# Interface replacements in a minibinder against a GIY-YIG domain

The starting design was a 93-residue minibinder modelled with its first helix, first strand and the intervening loop against a GIY-YIG catalytic domain protein from Pseudomonadota. All structures and binding effects were model predictions, and experiments might show otherwise.

Target sequence: MHRHPLAGQPAVYIMASGRNGVLYIGVTMNLPERVWQHKNSLDFDNFTARYNVHDLVWYELFEHMPAAIAKEKALKKWRREWKIRLIEEQNPEWLDLFAGLIR

Starting binder sequence: MITEKDAERFKEAVEEAVEVLKESGAPYLVLEQKVGNLKLLVLIYDPEAAETDEDLKEKMKEMREKRKEQVKLLEEEGGEYAEEVKELVNKND

The predicted pose of the binder on its target:
């Protein structure tokens, strides 16, 4: 029985509406599925759907969910400039990383 | 068919998005709003950033083409309230 590399893998992630755009920070046990949901949601009460926050621009994988939750909470308190620096360290062009997840 | 309620919701969504932009600290945001059977994208941005922020300038260029496409769709819908929404979509800067 083989598992997909990211199935059941805790992750913290940042979505963006584009370069230097609006940011959304989340935590999940299934990053590809959650990002797909963000991109395809028709529920406009949902922040990412309402404000077109559909590009996955950064993520970090964790071994355990409590650590991921702690990181997510910390990142939500960060200044915007620090979040931008975090993104640009690994993804200076703000590429949508979603395609790499579903290979 | 775009109704009066659709146009009212669209206007309210734009007004709310302006407040979200101010709170976000970003130079712009893109509002995705359903109007009747259409899904419209509206660029909302800080006018002062438009002259100096290269990311915003690039987004404005992209959205200009989107706006043209959306205006055509609204013209195909027809009617008083589609015209009202079209005017809001064309409003920029």
């Amino acid at each position: 029985m083989h598992r997909h590399p990211l199935a059941g893998q805790p992750a913290v992630y940042i979505m963006a509406s584009g370069r230097n755009g609006v940011l959304y920070i989340g935590v999940t046990m299934n990053l590809p599925e959650r990002v797909w949901q963000h991109k395809n949601s028709l529920d406009f009460d949902n922040f990412t759907a309402r404000y077109n926050v559909h590009d996955l621009v950064w993520y970090e994988l964790f071994e355990h969910m409590p650590a991921a939750i702690a990181k997510e909470k910390a990142l939500k308190k960060w200044r915007r400039e620090w979040k931008i620096r975090l993104i640009e360290e690994q993804n200076p062009e703000w590429l949508d990383l979603f395609a790499g997840l579903i290979r | 068919m775009i109704t009066e309620k659709d146009a009212e919701r669209f206007k309210e969504a734009v007004e709310e998005a302006v407040e979200v932009l101010k709170e976000s600290g970003a130079p712009y945001l893109v509002l995705e709003q359903k109007v009747g059977n259409l899904k419209l994208l509206v660029l909302i941005y800080d006018p002062e950033a438009a002259e100096t922020d290269e990311d915003l300038k690039e987004k404005m260029k992209e959205m200009r083409e989107k706006r043209k496409e959306q205006v055509k769709l609204l013209e195909e819908e027809g009617g008083e309230y589609a015209e009202e929404v079209k005017e809001l979509v064309n409003k920029n800067d």

Binder Val20, Leu29 and Leu31 gathered around target Tyr51. Beside them, target Arg50 formed a salt bridge with binder Glu16 and a backbone hydrogen bond with binder Glu32. Binder residues 26 to 29 followed the target loop from Arg19 to Val22, where binder Asp55 paired with Arg19. Each mutant was built from, and compared with, the best design so far, termed the incumbent.

## The first helix, loop and strand

A13Y+K59Y was a predicted loss for binding. Binder Ala13 had grazed target Arg50, and binder Lys59 had made no lasting contact. The mutant could not be placed reliably, so the contacts left the loss unexplained.

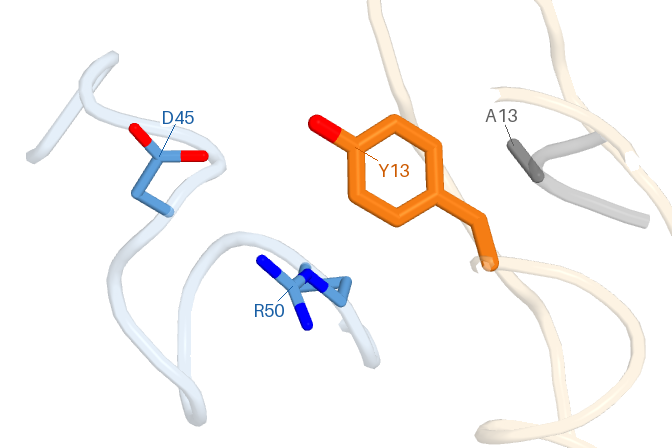
A13Y near target Asp45 and Arg50, with the old side chain gray, the new one orange and target residues blue. Dashes in these pictures mark polar contacts in a single prediction; the text counts only contacts that most of the models share.

With A26W, predicted binding dropped sharply. Binder Ala26 had rested against target Val22, and no dependable arrangement emerged with tryptophan. This loop position probably lacked room for an indole ring.

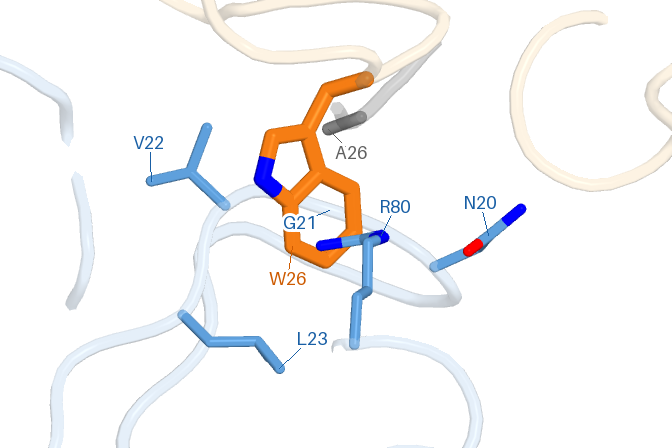
A26W overlaid on the incumbent's pose, with target Asn20, Gly21, Val22, Leu23 and Arg80.

The Y28L+L31E mutant was modelled as a much weaker binder, of uncertain placement. On the binder strand, Tyr28 had hydrogen-bonded to the backbone of target Arg19, and Leu31 had lain against target Arg50 and Tyr51. A leucine side chain cannot make that bond, and glutamate would bring charge into a largely nonpolar cluster; either could have been responsible.

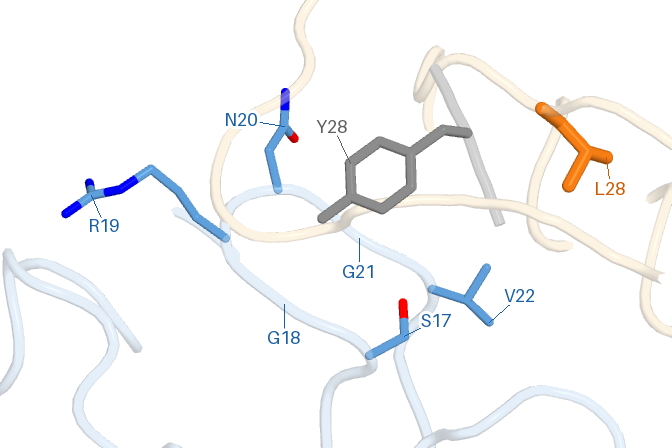
Y28L overlaid on the incumbent's pose, with target Ser17 through Val22.

As a result of A17I+E32Y, much predicted affinity was lost. Binder Ala17, in the first helix, had just reached target Tyr51, while binder Glu32 had leaned on target Phe44. Added bulk may have hindered the fit, but the model gave no trustworthy complex in which to check.

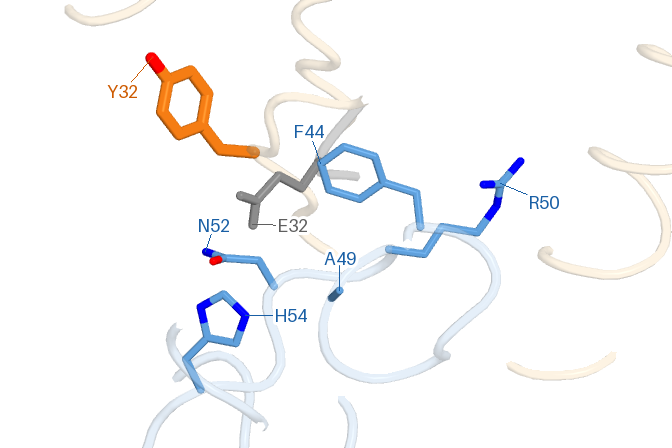
E32Y overlaid on the incumbent's pose, with target Phe44, Ala49, Arg50, Asn52 and His54.

## Along the target's Arg19 loop

When introduced together, Y28T+D55N impaired predicted binding. The new contacts were uncertain. Threonine was probably too short to reach the target Arg19 backbone as tyrosine had, and neutral asparagine could not keep the salt bridge from the binder's third helix to that arginine.

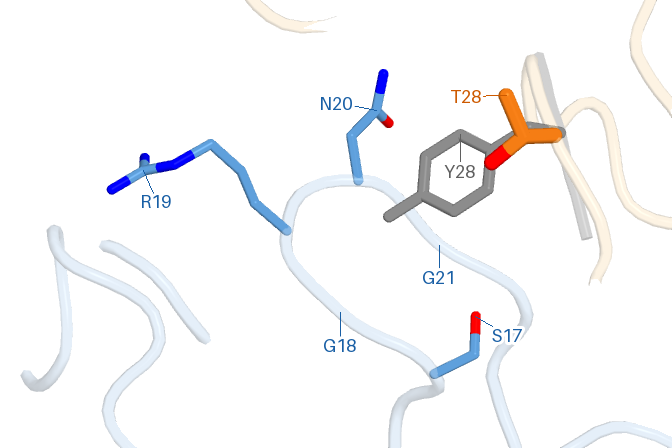
Y28T beside target Ser17 through Gly21.

For A26Q+K59R, computed affinity worsened greatly, and no binding mode was well defined. Binder Lys59 had lacked a steady partner, so crowding by glutamine near target Val22 seemed plausible, as with tryptophan, although the replacements were not separated.

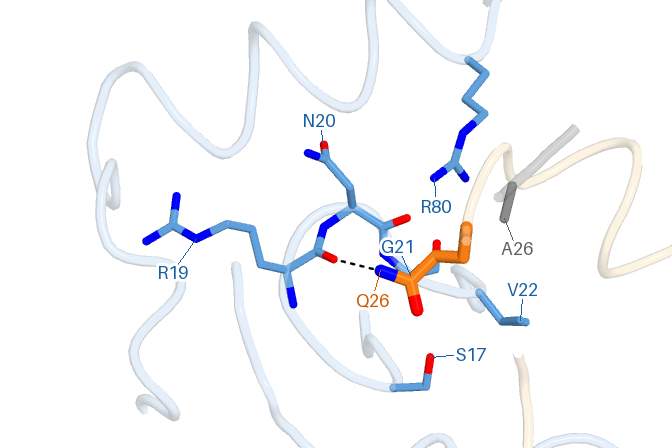
A26Q with target Ser17, Arg19 through Val22, and Arg80.

G25Q+D55E amounted to a loss for modelled binding. Binder Gly25 had brushed target Arg80, and the mutant's position was unresolved. Glutamine may have restricted the binder loop, or the longer glutamate may have met target Arg19 less well despite keeping the charge.

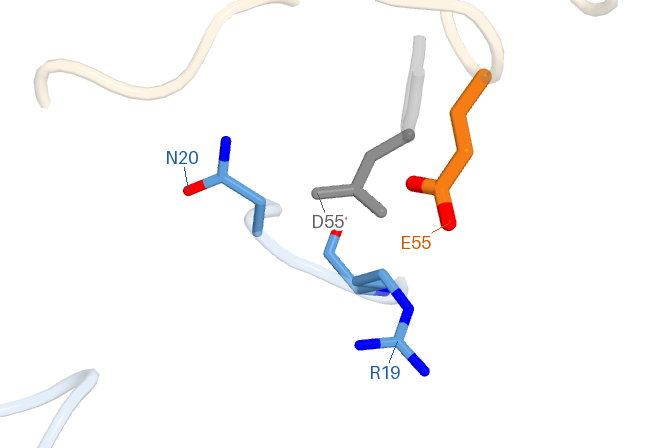
D55E beside target Arg19 and Asn20.

## Around target Phe44 and Tyr51

Given E32R, predicted binding rose, and this mutant became the incumbent. Binder Arg32 kept the contact with target Phe44 and the backbone bond to target Arg50. It also hydrogen-bonded to the target's Ala49 backbone and to Asn52, against which it packed. Arginine's reach and hydrogen-bond donors apparently outweighed the accompanying loss of binder Asp55's contacts with target Arg19.

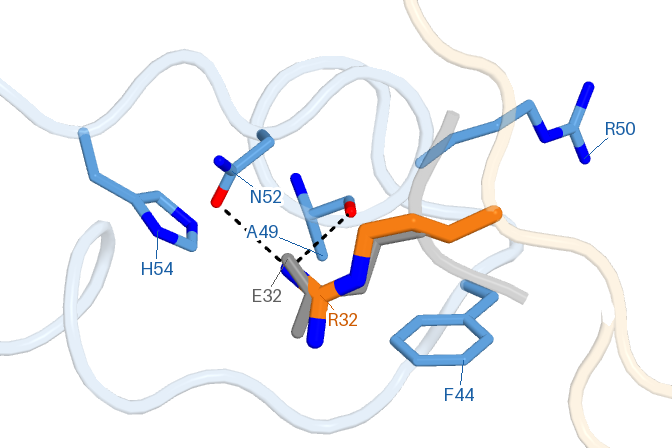
E32R among target Phe44, Ala49, Arg50, Asn52 and His54.

Built on that incumbent, the L31Q+Q33K mutant was predicted to bind far more weakly and had no reliable placement. Binder Gln33 had only skimmed target Phe44 and Arg50. A further setback with a polar residue at binder position 31 suggested, without isolating the cause, that target Tyr51 needed a nonpolar neighbor.

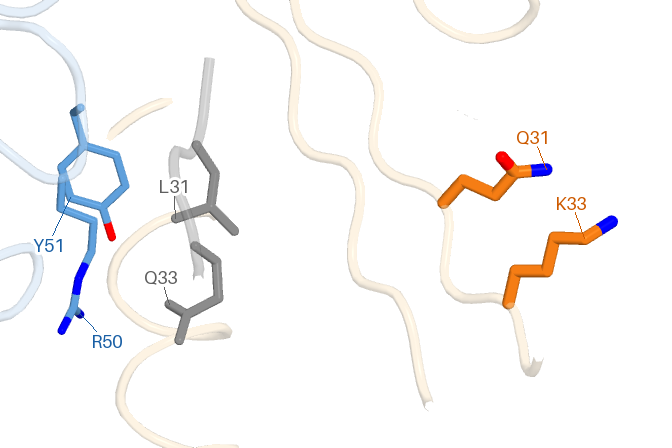
L31Q+Q33K overlaid on the incumbent's pose, with target Arg50 and Tyr51.

Through A17M+K34L, a large share of computed affinity was lost. Binder Ala17 had by now settled against target Tyr51, whereas binder Lys34 scarcely met target Phe44. No credible complex emerged, but methionine, like isoleucine earlier, may have overfilled alanine's space.

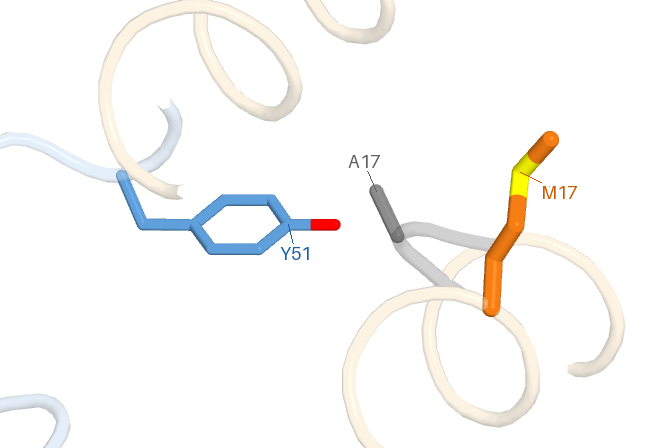
A17M overlaid on the incumbent's pose, with target Tyr51.

## Around target Asn20

Introducing P27V+L29M impaired modelled binding. Binder Met29 kept leucine's contacts with target Val22 and Tyr51, and binder Val27 gained a backbone hydrogen bond with target Asn20. Other contacts formed too, while binder Arg32 lost its bond to target Asn52. These changes did not readily explain the decline.

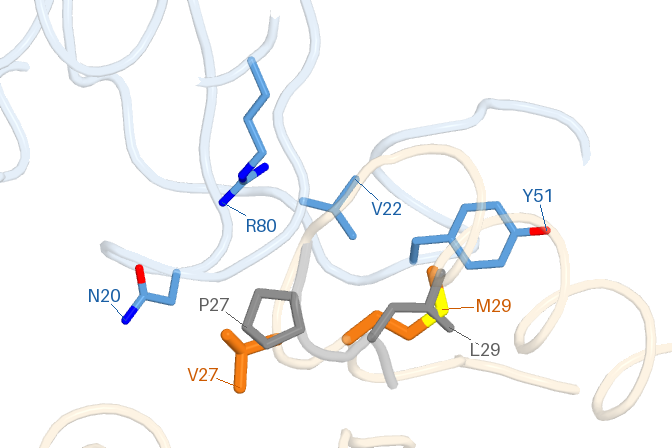
P27V+L29M with target Asn20, Val22, Tyr51 and Arg80.

For P27N+Y28W, predicted affinity improved, and both replacements were carried forward. Binder Tyr28 had been left only grazing target Val22 in the incumbent. Trp28 instead covered target Ser17, Gly18 and Gly21 and hydrogen-bonded to the Arg19 backbone, suggesting that a broad ring with a donor suited this glycine-rich loop. Binder Asn27, which has the backbone NH that proline lacks, made a main-chain bond with target Asn20.

Elsewhere, binder Asp53 bonded to target Asn20 and binder Asp55 regained its salt bridge, while the bond from binder Arg32 to target Asn52 disappeared. Neither replacement could be credited alone.

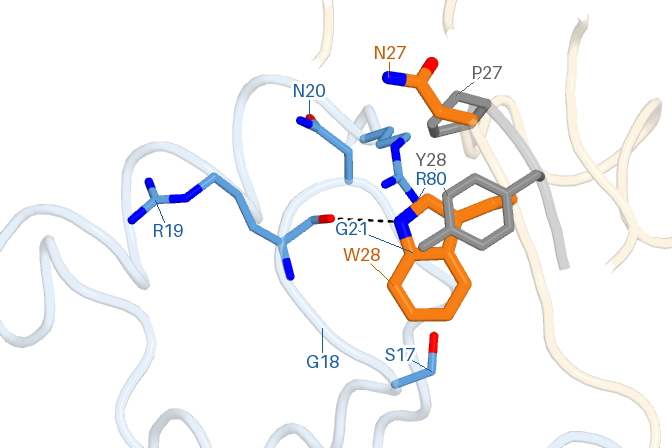
P27N+Y28W with target Ser17 through Gly21 and Arg80.

A26G+N27V represented a predicted loss for binding. Binder Val27 preserved the backbone bond to target Asn20, but Gly26 gave up alanine's packing against target Gly21 and Val22. Although binder Ser24 gained a bond to target Arg80, binder Trp28 lost its contact with target Gly18 and its bond to Arg19. The loop may have seated less well.

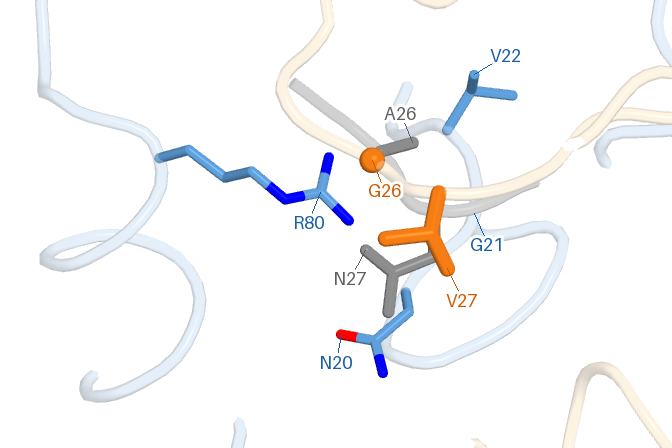
A26G+N27V with target Asn20, Gly21, Val22 and Arg80.

With G25Y, computed binding fell steeply, and the binder had no well-supported position. Glycine had made only slight contact with target Arg80, so its value probably lay in its small size or backbone freedom, consistent with the earlier glutamine mutant.

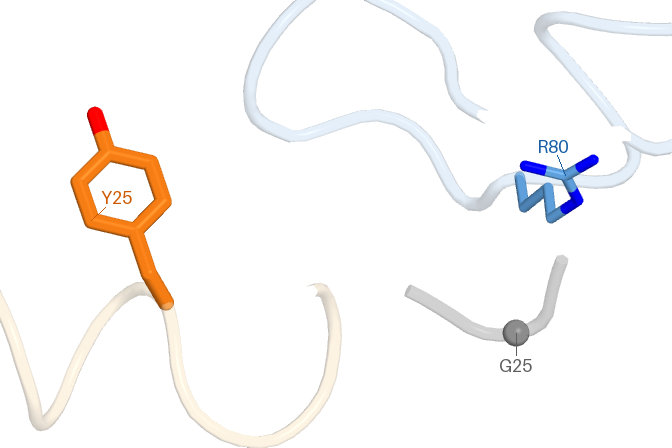
G25Y overlaid on the incumbent's pose, with target Arg80.

The W28H mutant was the weaker binder in the prediction. Histidine merely skirted the target loop, losing tryptophan's packing and hydrogen bond, and binder Asn27 no longer packed against target Asn20. The smaller ring apparently could not span this surface.

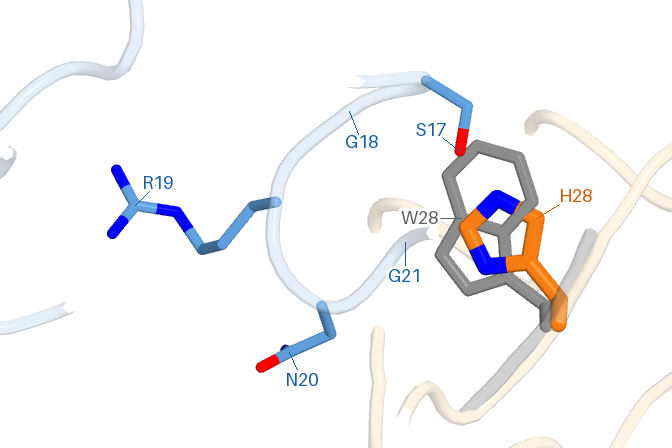
W28H beside target Ser17 through Gly21.

## Target Arg19 and Arg50

As a result of A13D+D55S, predicted affinity was gained, and both replacements were kept. Binder Asp13 turned a marginal contact with target Arg50 into a salt bridge alongside that of binder Glu16. Binder Ser55 traded the salt bridge with target Arg19 for a bond to its backbone, and binder Trp28 added packing against target Asn20. Either replacement, or both, could have supplied the gain.

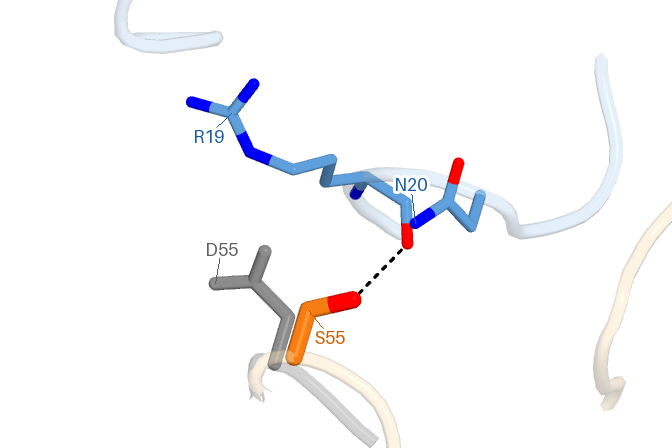
D55S beside target Arg19 and Asn20.

## The whole interface

The best design carried A13D+P27N+Y28W+E32R+D55S and was predicted to bind far better than the start, with a confidently modelled interface.

Final binder sequence: MITEKDAERFKEDVEEAVEVLKESGANWLVLRQKVGNLKLLVLIYDPEAAETDESLKEKMKEMREKRKEQVKLLEEEGGEYAEEVKELVNKND

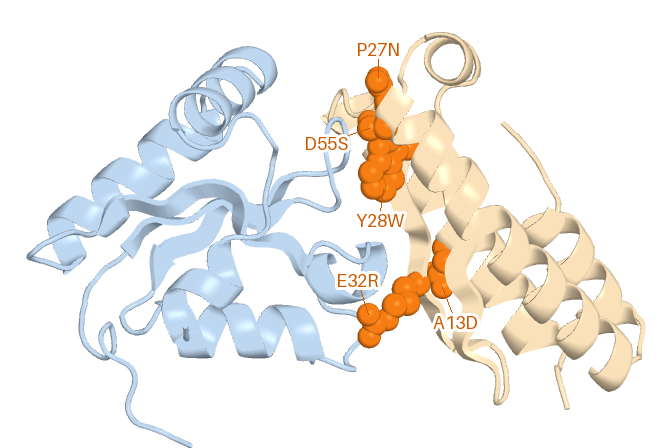
The final complex, with the target pale blue, the binder pale orange and side chains that differ from the start as orange spheres.

The predictions favored a binder that surrounded target Tyr51 with nonpolar side chains (Ala17, Val20, Leu29 and Leu31) and offered target Arg50 acids at binder positions 13 and 16. Arginine was preferred at binder position 32, against target Phe44, although its additional hydrogen bonds did not persist in the final model. Along the target's Ser17 to Val22 loop, the favored binder combined Gly25, Ala26, Asn27 and a broad Trp28 with hydrogen bonds from Asp53 and Ser55.

Single replacements argued most directly against bulky rings at binder positions 25 and 26 and against shrinking Trp28 to histidine. Less certainly, paired replacements disfavored larger residues at 17, glycine at 26, valine at 27 and polar residues at 31.